# Mutating a minibinder against a DUF3108 protein

The target is a bacterial DUF3108 domain-containing protein.

Target sequence: MYIGENISVIASFGLPYRIRPVRFKWNGKLFDIKEITYSWQTREGQTKVYHFSITDGKTLYELSFNTTSLLWSIEKIEV

Starting binder sequence: QPLTKADLVSRHLRMLGSSFNHAMASGKNVAEAKRVTREHGAQLQKRREYMSDDDKALFEALKKAAA

Structure prediction before any mutation:
């Protein structure tokens, strides 16, 4: 299911991952990320976008981070 | 109830297939979509033991389409 909504994300910056989402808020609920199951990067024009497939243990979500706007989005949910 | 490893792999395959099909239908960034699908597929290959027969069939079809 596609969503495409900007969300608030608490992320860790540093090594070894450079950027790693830890927690996000969506639909008024907080979600702790238990595992990042896959990550990849794409380009949209000159903009690099980081993508993360993550789970809270119950559901699989895709989050994205736009390195130009510095905004996070929830892109997909798979139940 | 927590997702099993098989459930997680099955959901990853469905999400990857949906993303690939969406990108192909749009016609934009087709080469990038194929690359991402191949890279994600290489990681899913490591979890093949958790795939059902239906998941394996989907996975092989997806790899062929993204080749």
């Amino acid at each position: 299911m596609y969503i495409g909504e900007n969300i608030s994300v608490i992320a860790s910056f540093g090594l070894p991952y450079r950027i790693r989402p830890v927690r996000f808020k969506w639909n008024g609920k907080l979600f702790d990320i238990k595992e990042i199951t896959y990550s990849w990067q794409t380009r949209e024009g000159q903009t690099k976008v980081y993508h993360f497939s993550i789970t809270d243990g119950k559901t699989l979500y895709e989050l994205s981070f736009n390195t130009t706007s510095l905004l996070w989005s929830i892109e997909k949910i798979e139940v | 109830q927590p997702l099993t490893k098989a459930d997680l792999v099955s959901r990853h395959l469905r999400m990857l297939g949906s993303s690939f099909n969406h990108a192909m239908a749009s016609g934009k960034n087709v080469a990038e979509a194929k690359r991402v699908t191949r890279e994600h597929g290489a990681q899913l290959q490591k979890r093949r033991e958790y795939m059902s027969d239906d998941d394996k069939a989907l996975f092989e079809a997806l790899k062929k389409a993204a080749a």

All structures and binding effects described here are computed by a model, not measured.

1. The first candidate puts phenylalanine in place of Leu3, in the binder's opening loop. The starting design cannot be placed reliably on the target, so its contacts are unknown. The mutation is predicted to be deleterious. The placement stays uncertain, leaving no structural explanation.

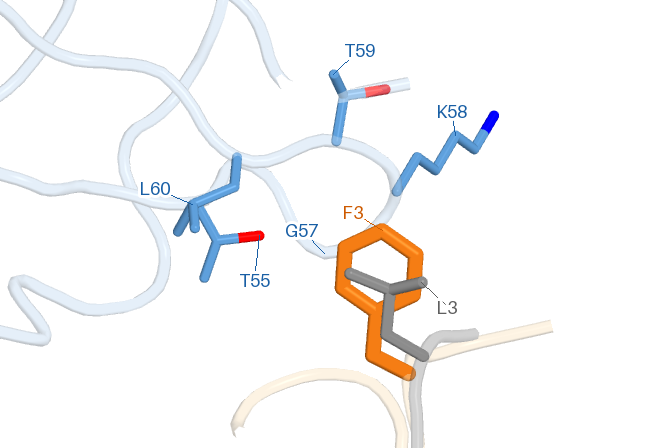
Phenylalanine in place of Leu3 near target Gly57, Lys58 and Thr59, with the old side chain gray, the new one orange and target residues blue. Only one of the repeated predictions is pictured each time, with dashes for its possible hydrogen bonds; the discussion ignores those that don't recur across predictions.

2. Glutamate in place of Gln43 adds a negative charge to the starting design's second helix. The change is predicted to be neutral and is not kept. No clear binding mode emerges.

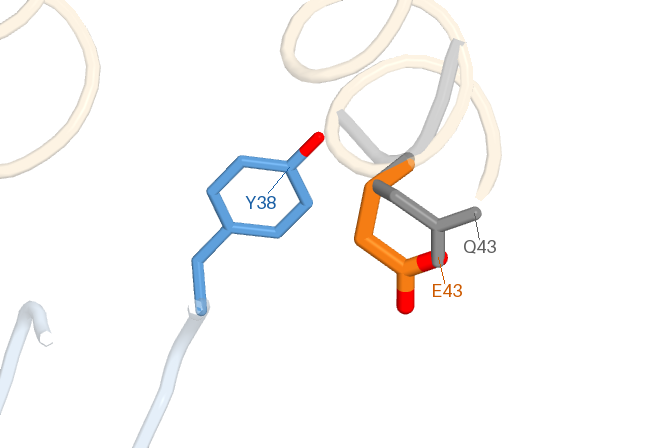
Glutamate in place of Gln43, near target Tyr38.

3. Glutamine in place of Arg35 removes a positive charge from the same helix. The calculation disfavors it. Without a dependable structure, the role of that charge is unclear.

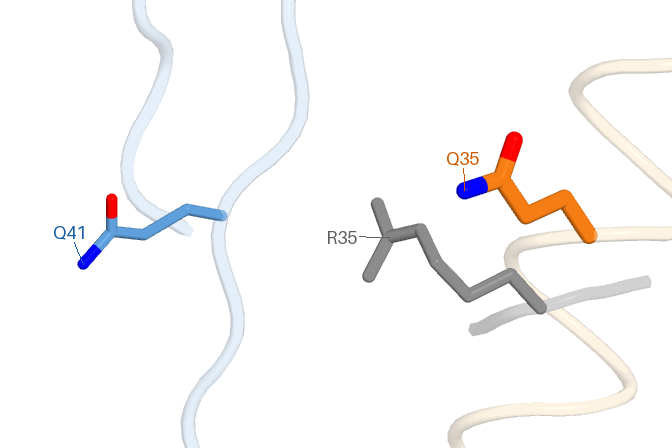
Glutamine in place of Arg35, near target Gln41.

4. Aspartate in place of Leu3 makes a hydrophobic loop position acidic. This is computed to be unfavorable. Contacts remain unresolved, but leucine apparently suits the position better than either a ring or a small acid.

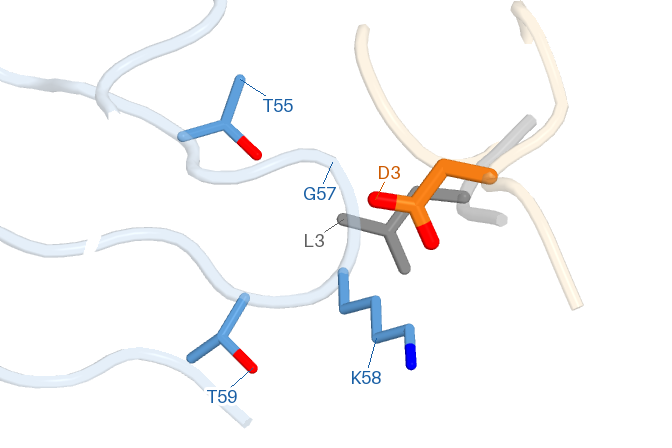
Aspartate in place of Leu3, near target Gly57, Lys58 and Thr59.

5. Arginine in place of Glu39 reverses a charge on the second helix. It is expected to reduce affinity, and no reliable contacts show why.

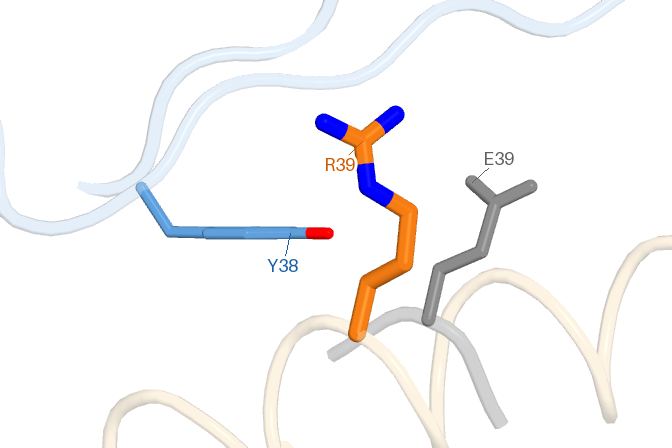
Arginine in place of Glu39, near target Tyr38.

6. Glutamate in place of Pro2 swaps a rigid loop residue for a flexible, charged one. The predicted effect is neutral, so the starting design stays. This candidate does have a defined placement, with Glu2 forming a salt bridge to target Lys34 and resting against target Gly57, but those contacts bring no evident gain.

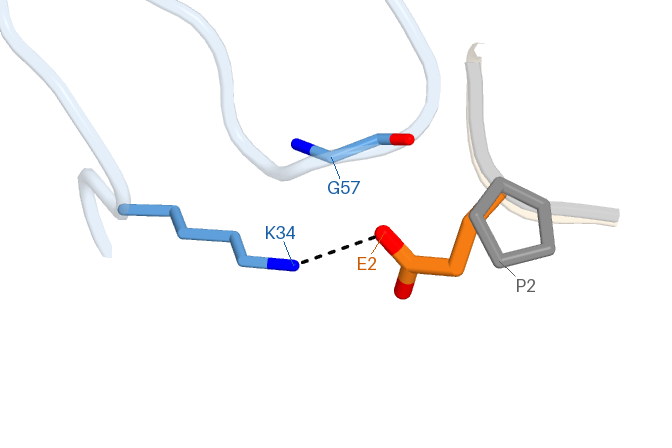
Glutamate in place of Pro2, near target Lys34 and Gly57.

7. Valine in place of Leu3 comes with methionine in place of Arg14, on the first helix. The pair is disfavored by the calculation. The binding geometry is uncertain, and the two effects cannot be separated.

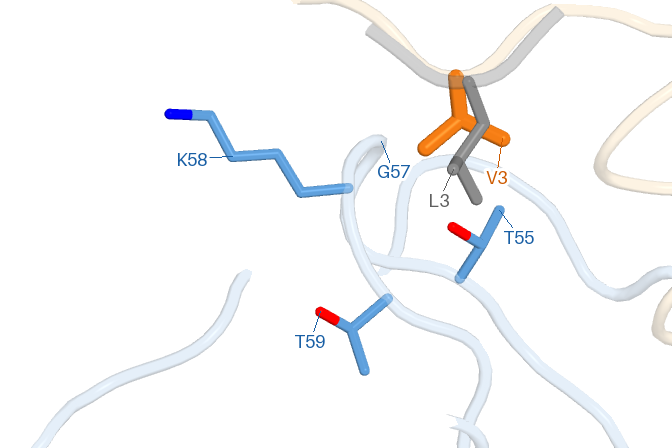
Valine in place of Leu3, near target Thr55, Gly57 and Thr59.

8. Histidine in place of Leu8 and asparagine in place of His12 make the first helix more polar. Together they are predicted to be deleterious. No trustworthy contacts explain this, though both new residues generally favor helices less than those they replace.

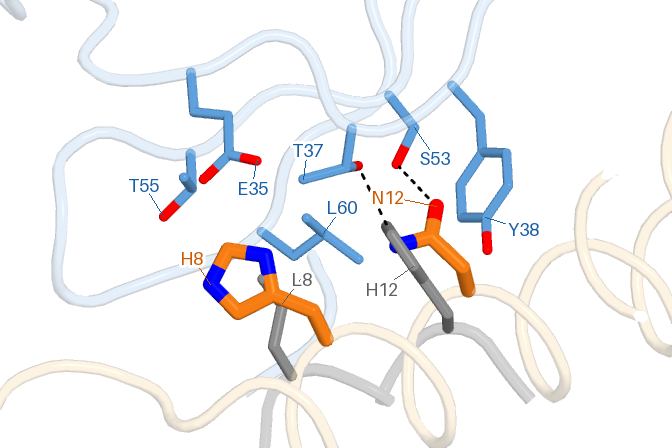
Histidine in place of Leu8 and asparagine in place of His12, near target Thr37, Tyr38, Thr55 and Leu60.

9. Glutamine in place of Glu32 removes a charge from the second helix while preserving side-chain shape. The mutation is predicted to be beneficial, and this becomes the best design so far. The binder now has a defined placement, with Gln32 lying against target Thr42 and hydrogen bonding to the backbone of target Arg43. A neutral amide may be easier to accommodate than an acid near target Glu44.

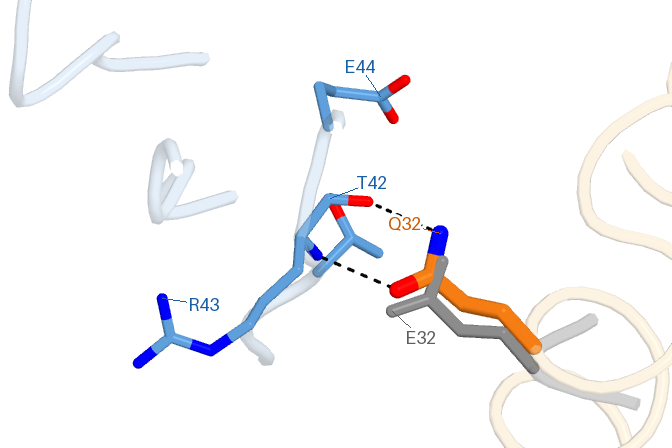
Glutamine in place of Glu32, near target Thr42, Arg43 and Glu44.

10. Next comes arginine in place of His22, a first-helix residue with no consistent target contact. It is expected to enhance affinity and joins Gln32 in the best design so far. Arg22 rests against target Tyr2, plausibly because a long, positively charged side chain pairs well with an aromatic ring.

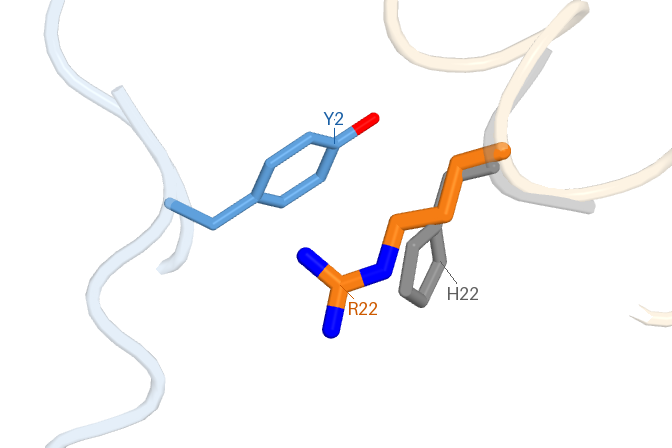
Arginine in place of His22, near target Tyr2.

11. This candidate has tyrosine in place of Leu3, proline in place of Arg11 and lysine in place of Arg35. Leu3 lies along target Gly57, Lys58 and Thr59, sharing a backbone hydrogen bond with Gly57. Arg11 contacts target Leu60, Glu78 and Val79, while Arg35 only grazes target Gln41 and Thr42. The set is predicted to destabilize the complex greatly, and the defined placement is lost. Proline could disrupt the first helix, although its effect is not isolated.

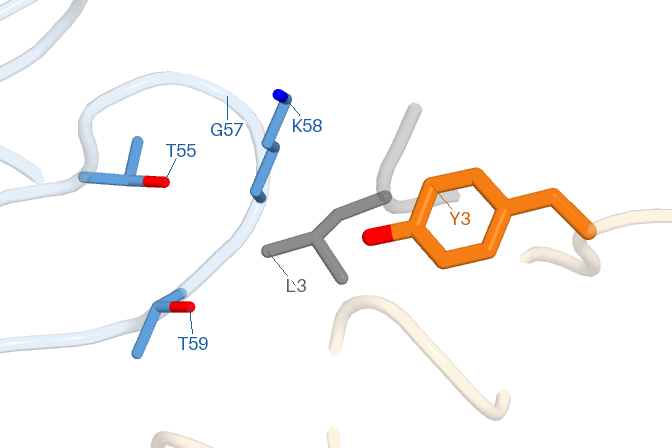
Tyrosine in place of Leu3, overlaid on the earlier design's pose near target Gly57, Lys58 and Thr59.

12. Glutamate in place of Leu8, alanine in place of Gln32 and tryptophan in place of Arg35 arrive together. Leu8 brushes target Glu35, Gln32 engages target Thr42 and Arg43, and Arg35 is peripheral. The calculation strongly disfavors the combination. No reliable binding mode remains; losing the Gln32 hydrogen bond is one possible cause among several.

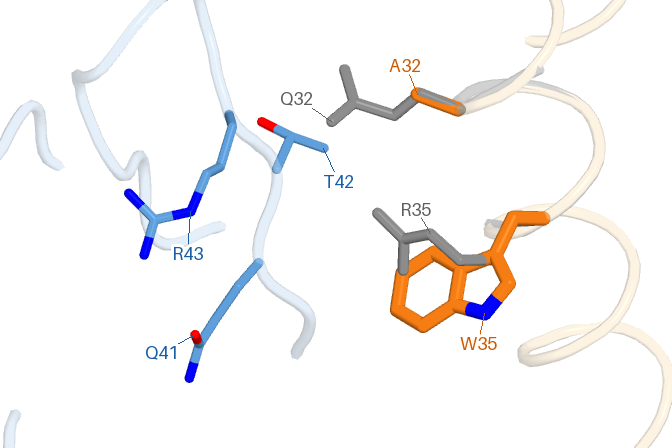
Tryptophan in place of Arg35 and alanine in place of Gln32, overlaid on the earlier design's pose near target Gln41, Thr42 and Arg43.

13. Serine in place of Gln32 changes only the residue facing target Thr42 and Arg43. It is computed to be highly unfavorable, and the binder's position again becomes uncertain. Serine can form hydrogen bonds, but it is probably too short to reach the target backbone from here.

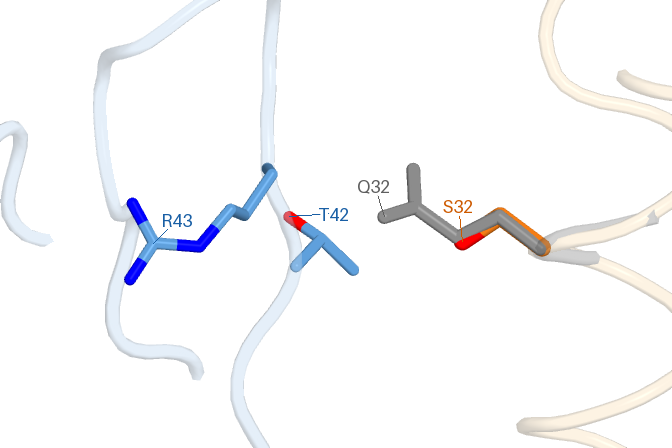
Serine in place of Gln32, overlaid on the earlier design's pose near target Thr42 and Arg43.

14. Arginine in place of Glu39 returns, now in a design where Glu39 lightly touches target Tyr38. The mutation is expected to reduce affinity sharply. The complex loses its defined geometry, which so faint a contact does not explain. Arginine is disfavored here in both backgrounds, suggesting trouble with its charge or size.

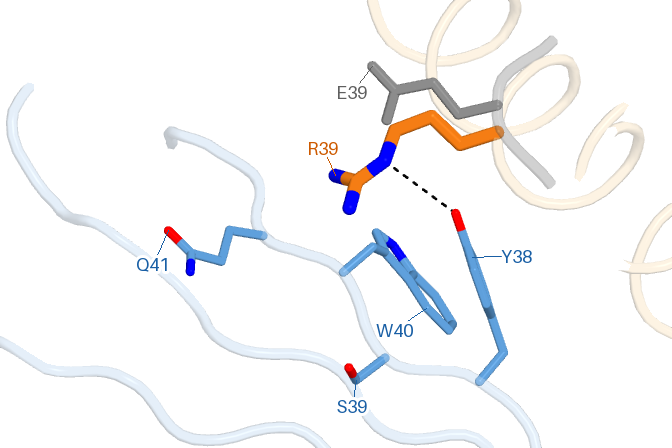
Arginine in place of Glu39, near target Tyr38, Trp40 and Gln41.

15. Alanine in place of Arg11 is paired with histidine in place of Gln43. Arg11 touches target Leu60, Glu78 and Val79, hydrogen bonding to the Val79 backbone, and Gln43 leans on target Tyr38. The pair is predicted to be neutral and is not carried forward. Ala11 retains only the Leu60 contact, while His43 keeps Tyr38 and adds a hydrogen bond to the backbone of target Thr37. Binder Leu8 also meets Thr37, and binder Glu39 gains a backbone hydrogen bond to Tyr38. Gains and losses may cancel.

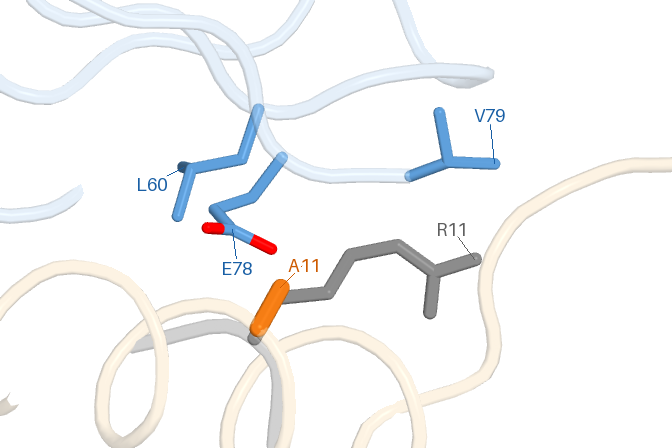
Alanine in place of Arg11, near target Leu60, Glu78 and Val79.

16. Histidine in place of Gln43 now accompanies two reversions, histidine in place of Arg22 and glutamate in place of Gln32. The outgoing residues contact target Tyr38, Tyr2 and the Thr42–Arg43 stretch, respectively. This candidate is predicted to be deleterious. The replacements keep those contacts and His43 again bonds to target Thr37, but hydrogen bonds from binder His12 to target Thr37 and from binder Ser19 to target Tyr2 disappear. Despite contacts gained at binder Leu8 and Glu39, undoing two favored mutations probably costs more.

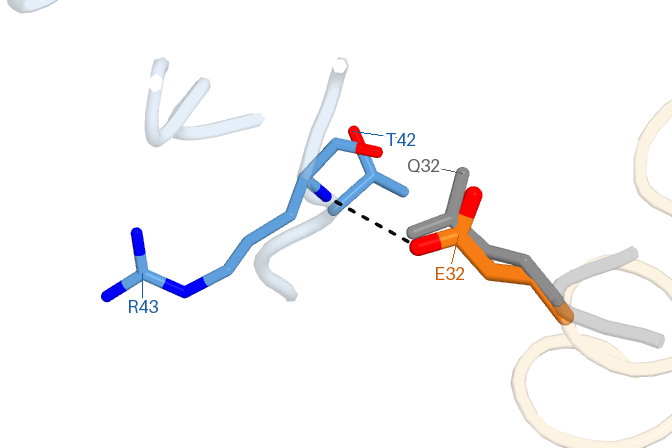
Glutamate in place of Gln32, near target Thr42 and Arg43.

17. This candidate combines methionine in place of Pro2, histidine in place of Gln43 and glutamate in place of Lys46. Pro2 skims target Gly57, Gln43 meets target Tyr38, and Lys46, on the second helix, has no lasting contact. The calculation favors the trio, making it the best design so far. Met2 lies against target Gly57 and Lys58, His43 adds its bond to the target Thr37 backbone, and Glu46 stays unengaged. Elsewhere, binder Leu8 reaches target Thr55, and binder Ser18 and Glu39 gain hydrogen bonds to target Tyr2 and Tyr38, respectively. The broader interface may explain the gain, but no single mutation can take the credit.

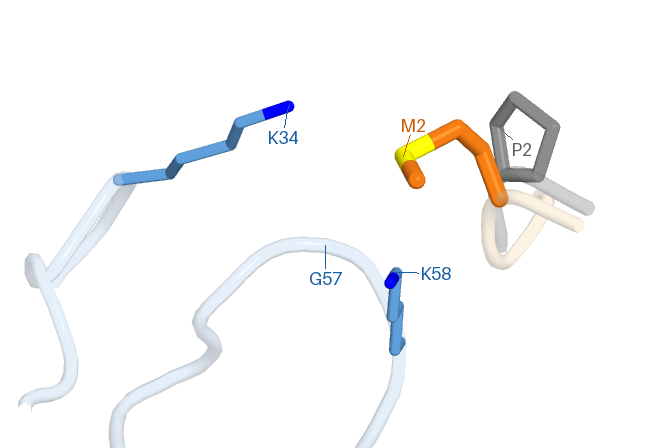
Methionine in place of Pro2, near target Lys34, Gly57 and Lys58.

18. Alanine in place of Arg11 now comes with aspartate in place of Asn29, in the loop between the helices. Arg11 touches target Leu60 and hydrogen bonds to the backbone of target Glu78 and Val79, while Asn29 just reaches target Glu44. The pair is predicted to stabilize the complex, and both are kept. Ala11 sits against Leu60 and Glu78, and Asp29 lies near the similarly charged Glu44, which does not explain a gain. Binder His12 trades target Thr37 and Leu60 for Tyr38, while binder Met15 and His40 pick up target Ile77 and Trp40, respectively. The helices may settle differently, though alanine's earlier appearance in a neutral pair cautions against crediting it alone.

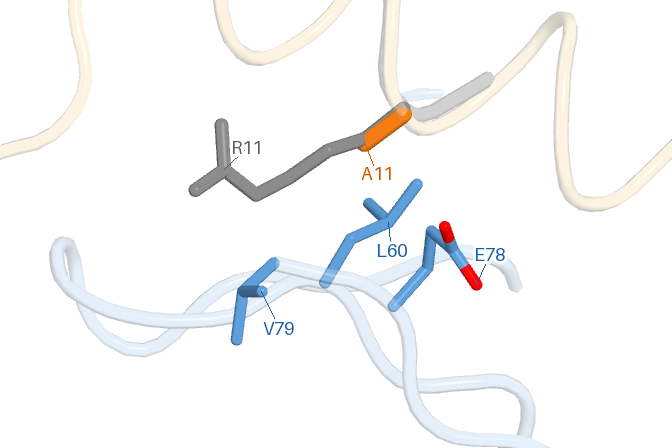
Alanine in place of Arg11, with target Leu60, Glu78 and Val79.

19. Serine in place of Met2 joins asparagine in place of Arg14 and tryptophan in place of Glu39. Met2 now touches target Lys34 and Gly57. Arg14 forms a salt bridge with target Glu78 and hydrogen bonds to the target Val79 backbone, and Glu39 has its backbone bond to target Tyr38. The result is computed to be very unfavorable, with no dependable placement. Losing the salt bridge, shrinking the loop residue and adding a bulky ring could each contribute.

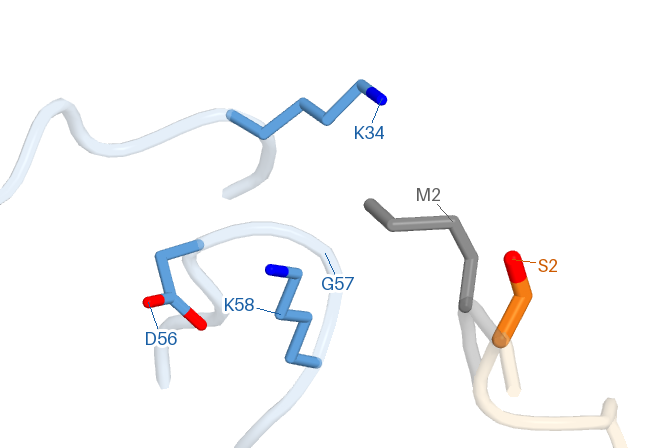
Serine in place of Met2, near target Lys34, Asp56, Gly57 and Lys58.

The best design overall is candidate 18, which has a confidently modelled interface and is predicted to bind far better than the start. It carries Met2, Ala11, Arg22, Asp29, Gln32, His43 and Glu46.

Final binder sequence: QMLTKADLVSAHLRMLGSSFNRAMASGKDVAQAKRVTREHGAHLQERREYMSDDDKALFEALKKAAA

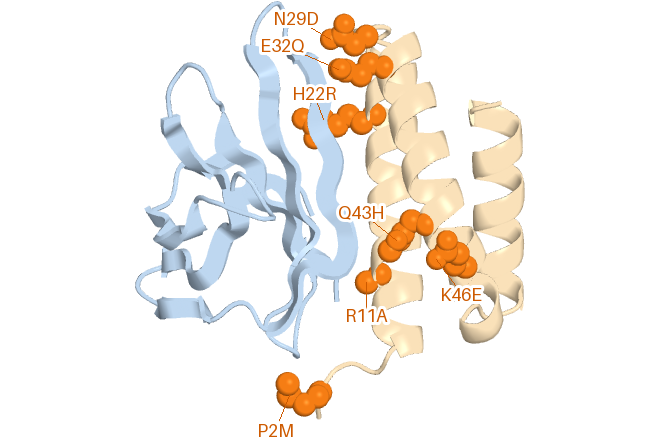
The final complex, with the target pale blue, the binder pale orange and side chains that differ from the start as orange spheres.

The predictions favor a binder that lays both helices against the target's strands and reaches the adjoining loops. The clearest preferences, each backed by a single mutation, are glutamine at binder position 32, long and neutral beside target Thr42 and Arg43, and arginine at position 22 against target Tyr2.

Other preferences rest largely on modelled contacts and combined mutations. In the binder's opening loop, hydrophobic Met2 and Leu3 cover the target loop around Gly57. On the first helix, nonpolar Leu8, Ala11 and Met15 meet the target surface around Thr55, Leu60 and Ile77, positive Arg14 pairs with target Glu78, and small, polar Ser18 and Ser19 hydrogen bond to target Tyr2. Binder His12, Val36, Glu39, His40 and His43 gather around the target's aromatic Tyr38 and Trp40.

The calculations argue against serine or glutamate at binder position 32, arginine at 39, and phenylalanine or aspartate at 3. Proline in the first helix and replacement of Arg14 also look risky, although they appear only alongside other mutations.